Client: What surface does this 67-residue minibinder cover?

Consultant: It lies along a loop and the adjoining strand of a bacterial cupin type-2 domain-containing protein, pairing its own third strand with the target's. All structures and binding effects here are computed estimates, untested by experiment.

Client: The target sequence is: MASTAVEQSISIASVSADLPILKEATTSRVVVNNDVLRVVDFVFDAGQLLTEHASPKAVVVTLLEGEMEFDVAGETTLLSDGGMIYLAPGERHALRAVTPCRMRLVMVNV

The starting binder, our first template, is: IKNPEVNTVKVLQELEDGAIVQLHVEDDKGDEYYVIMRISKARFETLKSLNSGEQRRFMARFMEERQ

Here is the predicted structure of the unmutated complex.
């Protein structure tokens, strides 16, 4: 897991250029990982899912591209380009990619 | 993923007709990736017959084929 110094700024012109959507797979790339936060980009082939789980961190989910069903607290939201979910620490959630998707998670230690 | 090196292969779930596996992968810049994919029963049986080094190379080839 790549460690990123808190005091060192980074810039990445395109995360997606090196993160292909693989057939029948879910791929993630750790973009930032330090004591303050973790940023992970996910790509999903259509039909890929993550079953219900929770994180102890506060999480911002941004759907960069595609259509995704996102379940929180018994409600399903259909996210599209630019869609966003904020997940409180411990909030259980699940998701399913309807189309191929690209998603960014920012996870903040609390 | 450019010039991927598979560091680990982990079986997450055995299925009637295959398995779900997770690969921890580094590219030539040292960036880390996690790939979750389903493999057929035939590929899973092959995977089980291999030592860890062979498993990593086997899965690296399979991952590249699915691009």
């Amino acid at each position: 897991m790549a460690s990123t110094a808190v005091e060192q700024s980074i810039s990445i012109a395109s995360v997606s250029a090196d993160l292909p959507i693989l057939k029948e797979a879910t791929t993630s790339r750790v973009v930032v990982n330090n004591d303050v936060l973790r940023v992970v980009d996910f790509v999903f082939d259509a039909g890929q899912l993550l079953t219900e789980h929770a994180s102890p961190k506060a999480v911002v989910v941004t759907l960069l591209e595609g259509e995704m069903e996102f379940d929180v607290a018994g409600e399903t939201t259909l996210l599209s380009d630019g869609g966003m979910i904020y997940l409180a620490p411990g909030e259980r959630h699940a998701l399913r990619a309807v189309t191929p998707c690209r998603m960014r998670l920012v996870m903040v230690n609390v | 993923i450019k010039n991927p090196e598979v560091n680990t292969v982990k079986v997450l779930q055995e299925l009637e007709d295959g398995a779900i596996v997770q690969l921890h992968v580094e590219d030539d810049k040292g960036d880390e990736y996690y790939v979750i994919m389903r493999i057929s029963k035939a590929r899973f049986e092959t995977l089980k017959s291999l030592n860890s080094g062979e498993q990593r190379r086997f899965m690296a080839r399979f991952m590249e084929e699915r691009q």

The first trial makes E32D and R66I. Binder E32 hydrogen-bonds to target M1 and V30, while R66 contacts target K23 and forms a salt bridge with E24. Should I worry about binding?

Consultant: No, predicted binding is about the same, and the template stays. D32 keeps only the M1 bond. I66 loses the bridge but rests against target L22 and K23, which may compensate.

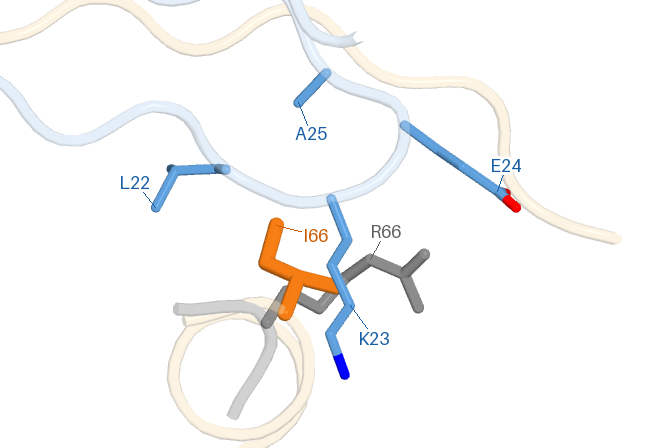
R66I near target L22, K23, E24 and A25, with the old side chain gray, the new orange and target residues blue. The close-ups each come from a single predicted structure, whose polar contacts are dashed; the text goes by what most predictions agree on, which may be fewer bonds.

Client: Binder D31 forms a salt bridge with target R29. What does D31I do to engagement?

Consultant: It is predicted to strengthen it, so this becomes the template. I31 lies against target D18 and R29. Covering their side chains, and removing a negative charge near D18, may outweigh the lost bridge.

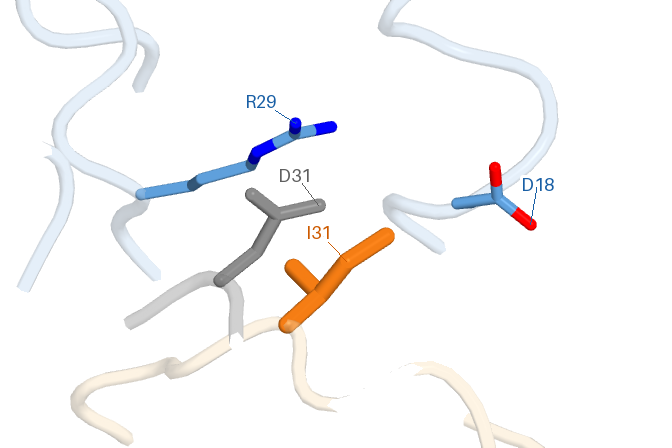
D31I beside target D18 and R29.

Client: Binder I1 touches target P20, and E32 now only grazes target M1, S28 and R29. Is I1V with E32M stronger or weaker?

Consultant: Weaker, as modeled. V1 still touches P20 and M32 hardly reaches the target, but binder Y33 loses its hydrogen bond to the target's D18 backbone. That could matter, though neither replacement is isolated.

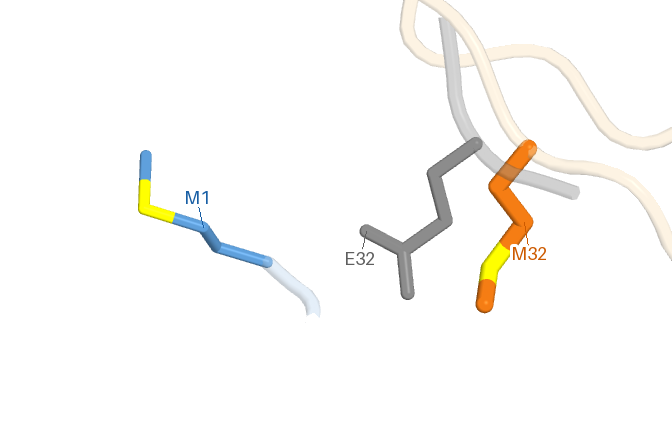
E32M beside target M1.

Client: Binder I31 covers target D18 and R29, and R66 meets target K23 and E24. Do I31Q and R66H make the binder less sticky?

Consultant: No, it is predicted to be about equally sticky. Q31 hydrogen-bonds to R29 and H66 keeps the backbone bond to K23, perhaps offsetting the lost salt bridges to target E24 and D18.

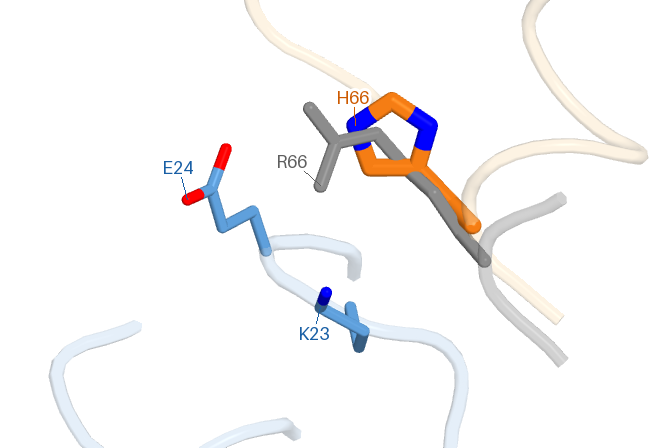
R66H beside target K23 and E24.

Client: Starting from those same contacts, should I worry about I31S with R66M?

Consultant: Yes, binding is predicted to worsen. S31 scarcely reaches target R29, M66 touches target K23 without the backbone bond, and binder K29 loses its bridge to target D18. Serine may be too small to stand in for isoleucine.

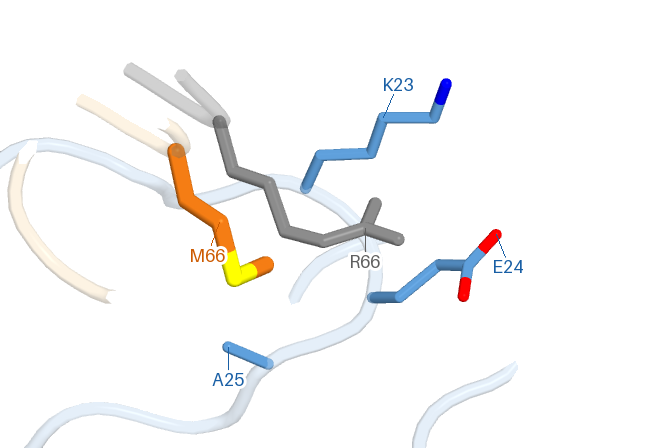
R66M beside target K23, E24 and A25.

Client: Binder E32 skims target M1, and Q67 rests on target L22. What follows from E32D with Q67M?

Consultant: Weaker engagement is expected. D32 bonds to M1's backbone and M67 retains L22, but binder I31 leaves target D18 and binder M63 leaves L22. Those indirect losses may explain it.

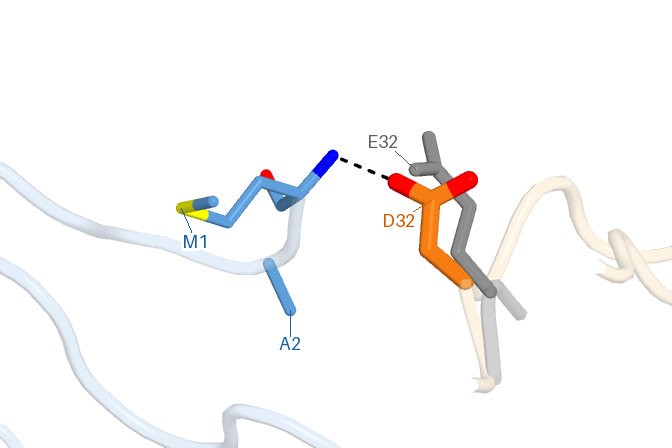
E32D beside target M1 and A2.

Client: Would I31Q alone, replacing the isoleucine against target D18 and R29, be stronger or weaker?

Consultant: Neither; the prediction is comparable, and I31 stays. Glutamine lies against R29 and hydrogen-bonds to it, plausibly balancing the loss of binder K29's bridge to D18.

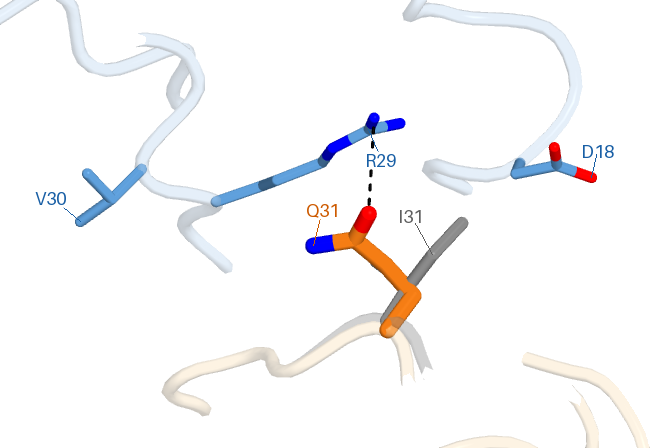
I31Q beside target D18, R29 and V30.

Client: Binder Y33 bonds to the target's D18 backbone and touches its D18, L19 and T27. Does Y33N, with I31E at the D18 and R29 contact, reduce stickiness?

Consultant: Yes, predicted binding falls sharply. N33 touches T27 and bonds to target R29 but abandons D18 and L19, while E31 retains only R29. Losing the broad ring and putting an acid near D18 could both contribute.

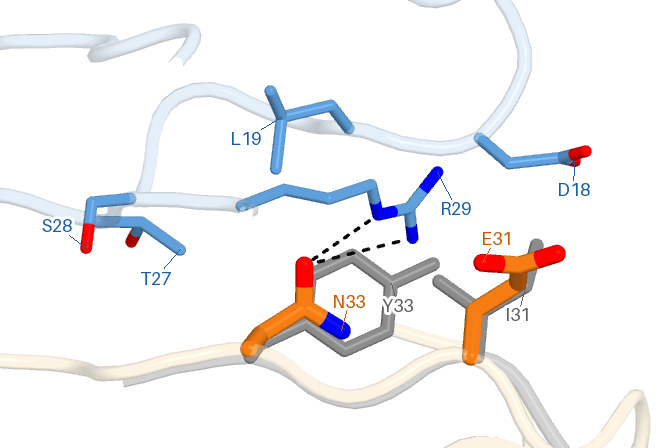
Y33N and I31E beside target D18, L19, T27, S28 and R29.

Client: Binder R66 holds target K23 and E24. Could R66N wreck binding?

Consultant: No, it seems to leave modeled binding alone, and the template is unchanged. N66 has no lasting contact, but binder R38 gains a backbone bond with E24, possibly compensating.

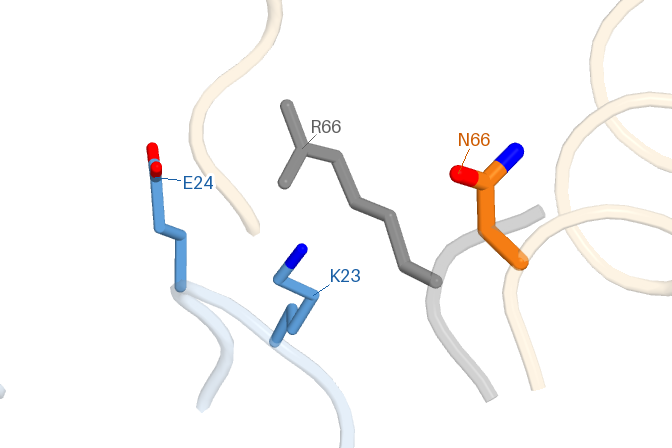
R66N beside target K23 and E24.

Client: Binder Y34 pairs its backbone with target S28. What do you predict for Y34E together with R66N?

Consultant: Stronger engagement is predicted, and both enter the template. E34 keeps the pairing, while binder R38 makes both a backbone bond and a salt bridge with target E24. Since R66N alone is neutral, Y34E appears decisive here, perhaps indirectly through that bridge.

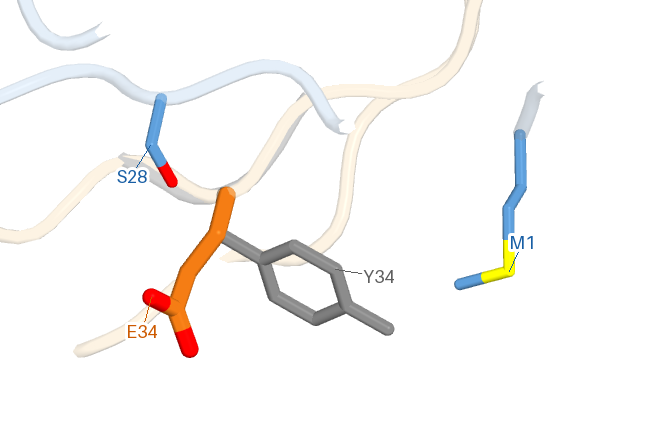
Y34E beside target M1 and S28.

Client: Binder K29 bridges to target D18, and Y33 spans target D18, L19 and T27. Stronger or weaker with K29R and Y33I?

Consultant: Far weaker, by prediction. The new arginine preserves the bridge, and I33 touches L19 and T27 but loses D18. This suggests that a greasy side chain cannot replace tyrosine's reach and hydrogen bond, although Y33I is not isolated.

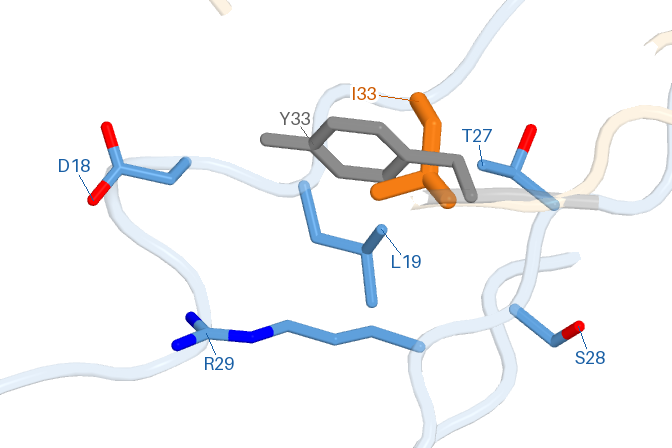
Y33I beside target D18, L19, T27, S28 and R29.

Client: Binder K29 and R38 pair with target D18 and E24, respectively. Is K29A with R38A less sticky?

Consultant: Yes, less sticky in the model. Both salt bridges disappear, though A38 keeps the backbone bond. At least one of these charge pairs probably helps.

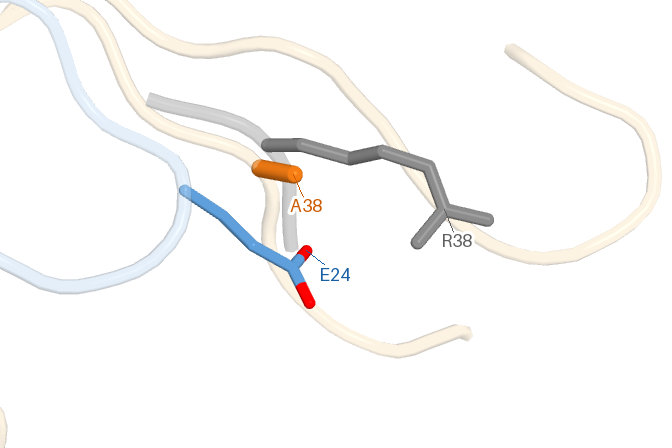
R38A beside target E24.

Client: Binder M63 now just brushes target L22. Is M63V cause for concern?

Consultant: No, expected binding hardly moves, and the template keeps M63. Valine's contact with L22 is similarly faint, so little seems to be at stake.

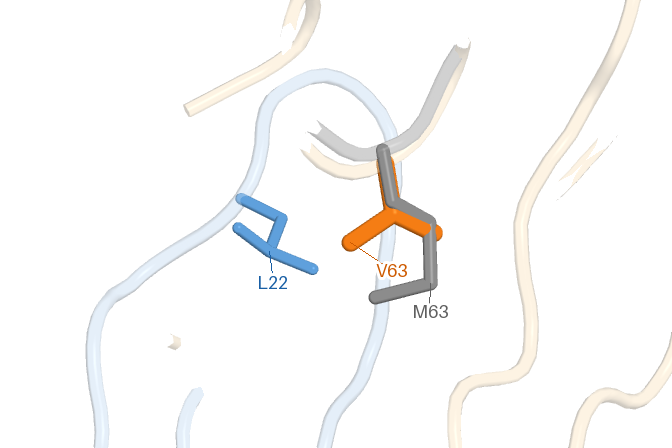
M63V beside target L22.

Client: With binder I1 on target P20 and M63 near target L22, how do I1L and M63R affect engagement?

Consultant: It is predicted to be much weaker. L1 leaves P20, R63 settles against it, and binder I31 and Y33 both lose target D18. A long, charged side chain may shift how the binder sits on this loop.

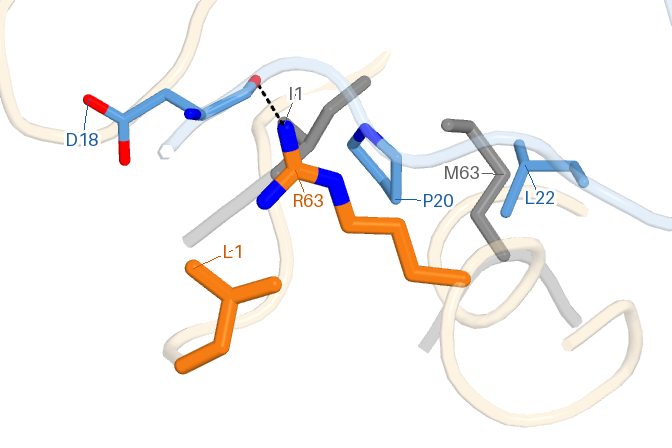
I1L and M63R near target D18, P20 and L22, with the old binder laid onto the new pose.

Client: Binder F62 has no consistent target contact, and M63 grazes target L22. Is F62I with M63V stronger or weaker?

Consultant: Stronger in the prediction, and both join the template. Neither gains a contact, but binder N66 forms a backbone bond with target K23. As M63V alone is neutral, F62I seems to make the difference, perhaps by adjusting how their helix sits.

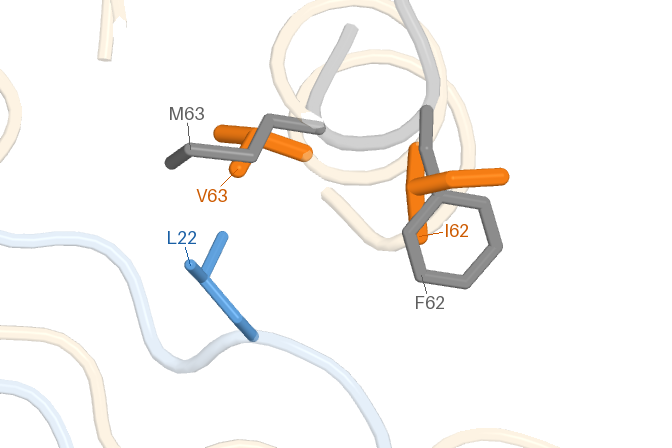
F62I and M63V near target L22.

Client: Binder E34 and I36 pair with the backbone of target S28 and T26. Do E34H and I36N cost any stickiness?

Consultant: No, modeled stickiness is similar, so the template stands. Both bonds persist, presumably because they use main-chain atoms.

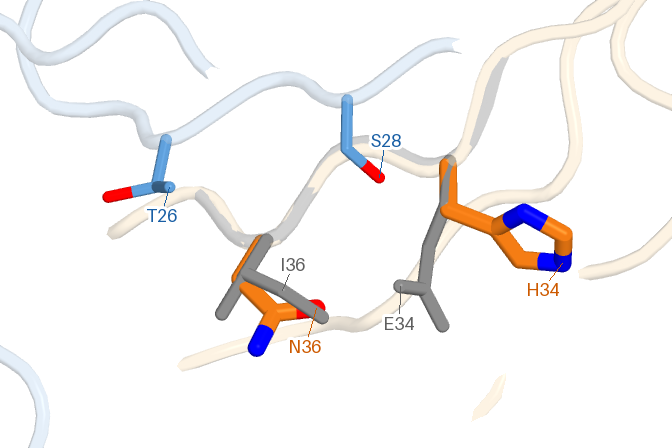
E34H and I36N beside target T26 and S28.

Client: Binder I1 meets target P20, and I36 pairs with target T26. Should I1L with I36V worry me?

Consultant: No, predicted binding is comparable, with both contacts intact and no change of template. Leucine's tolerance here hints that M63R drives the earlier drop, though the templates differ.

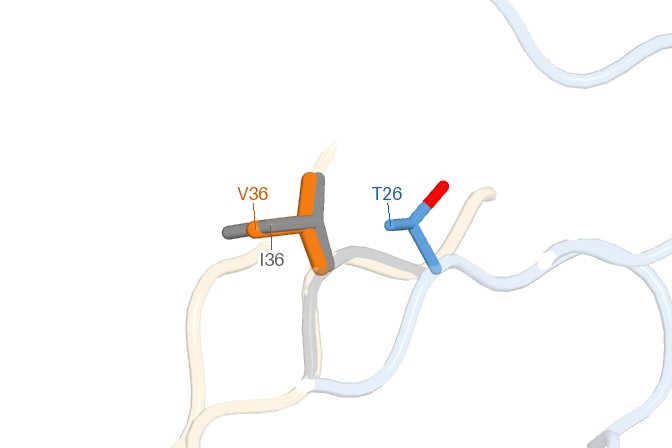
I36V beside target T26.

Client: Binder N7 has no stable target contact. What is the consequence of N7E with I36V, again opposite target T26?

Consultant: Probably no change in computed engagement. E7 also stays out of steady contact, and V36 preserves the backbone bond, which would explain the indifference.

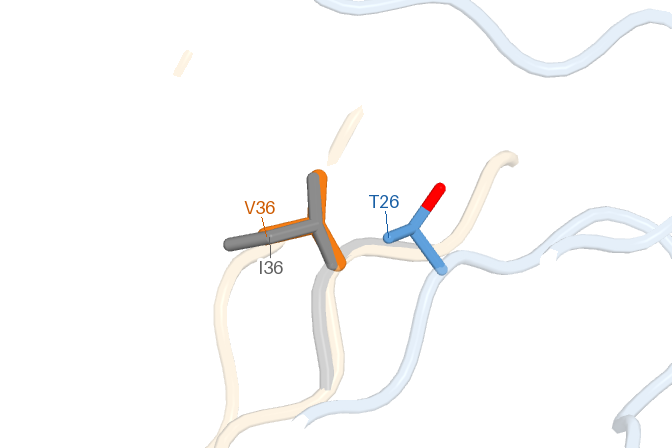
I36V next to target T26.

Client: Which design ranks best overall?

Consultant: The template carrying D31I, Y34E, F62I, M63V and R66N. It is predicted to bind far better than the start, with a confidently modeled interface. Its sequence is: IKNPEVNTVKVLQELEDGAIVQLHVEDDKGIEYEVIMRISKARFETLKSLNSGEQRRFMARIVEENQ

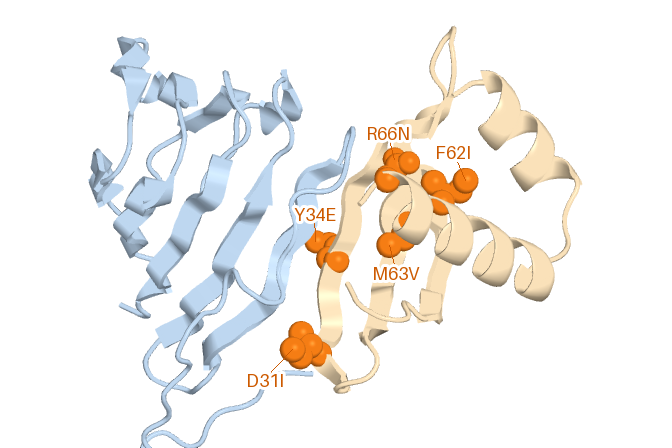
The final complex, with the target pale blue, the binder pale orange and side chains differing from the start as orange spheres.

Client: So what does this target want from a binder?

Consultant: The predictions favor a strand whose positions 34, 36 and 38 pair with the backbone of target S28, T26 and E24, with nonpolar V35 and M37 covering target L22, T27 and A25. Positions 34 and 36 accept several side chains, though glutamate beats tyrosine at 34.

Around target D18 and R29, they favor tyrosine at binder 33, and isoleucine or glutamine over aspartate at 31. Positive side chains at binder 29 and 38 seem worth keeping, although the final model lacks the bridge to target E24. In the binder's helix, isoleucine is favored at 62 alongside V63, while 66 is permissive.

The variants to avoid lose their hold on the target's loop around D18. The largest predicted drops, all from paired replacements, involve removing binder Y33 or placing arginine at 63.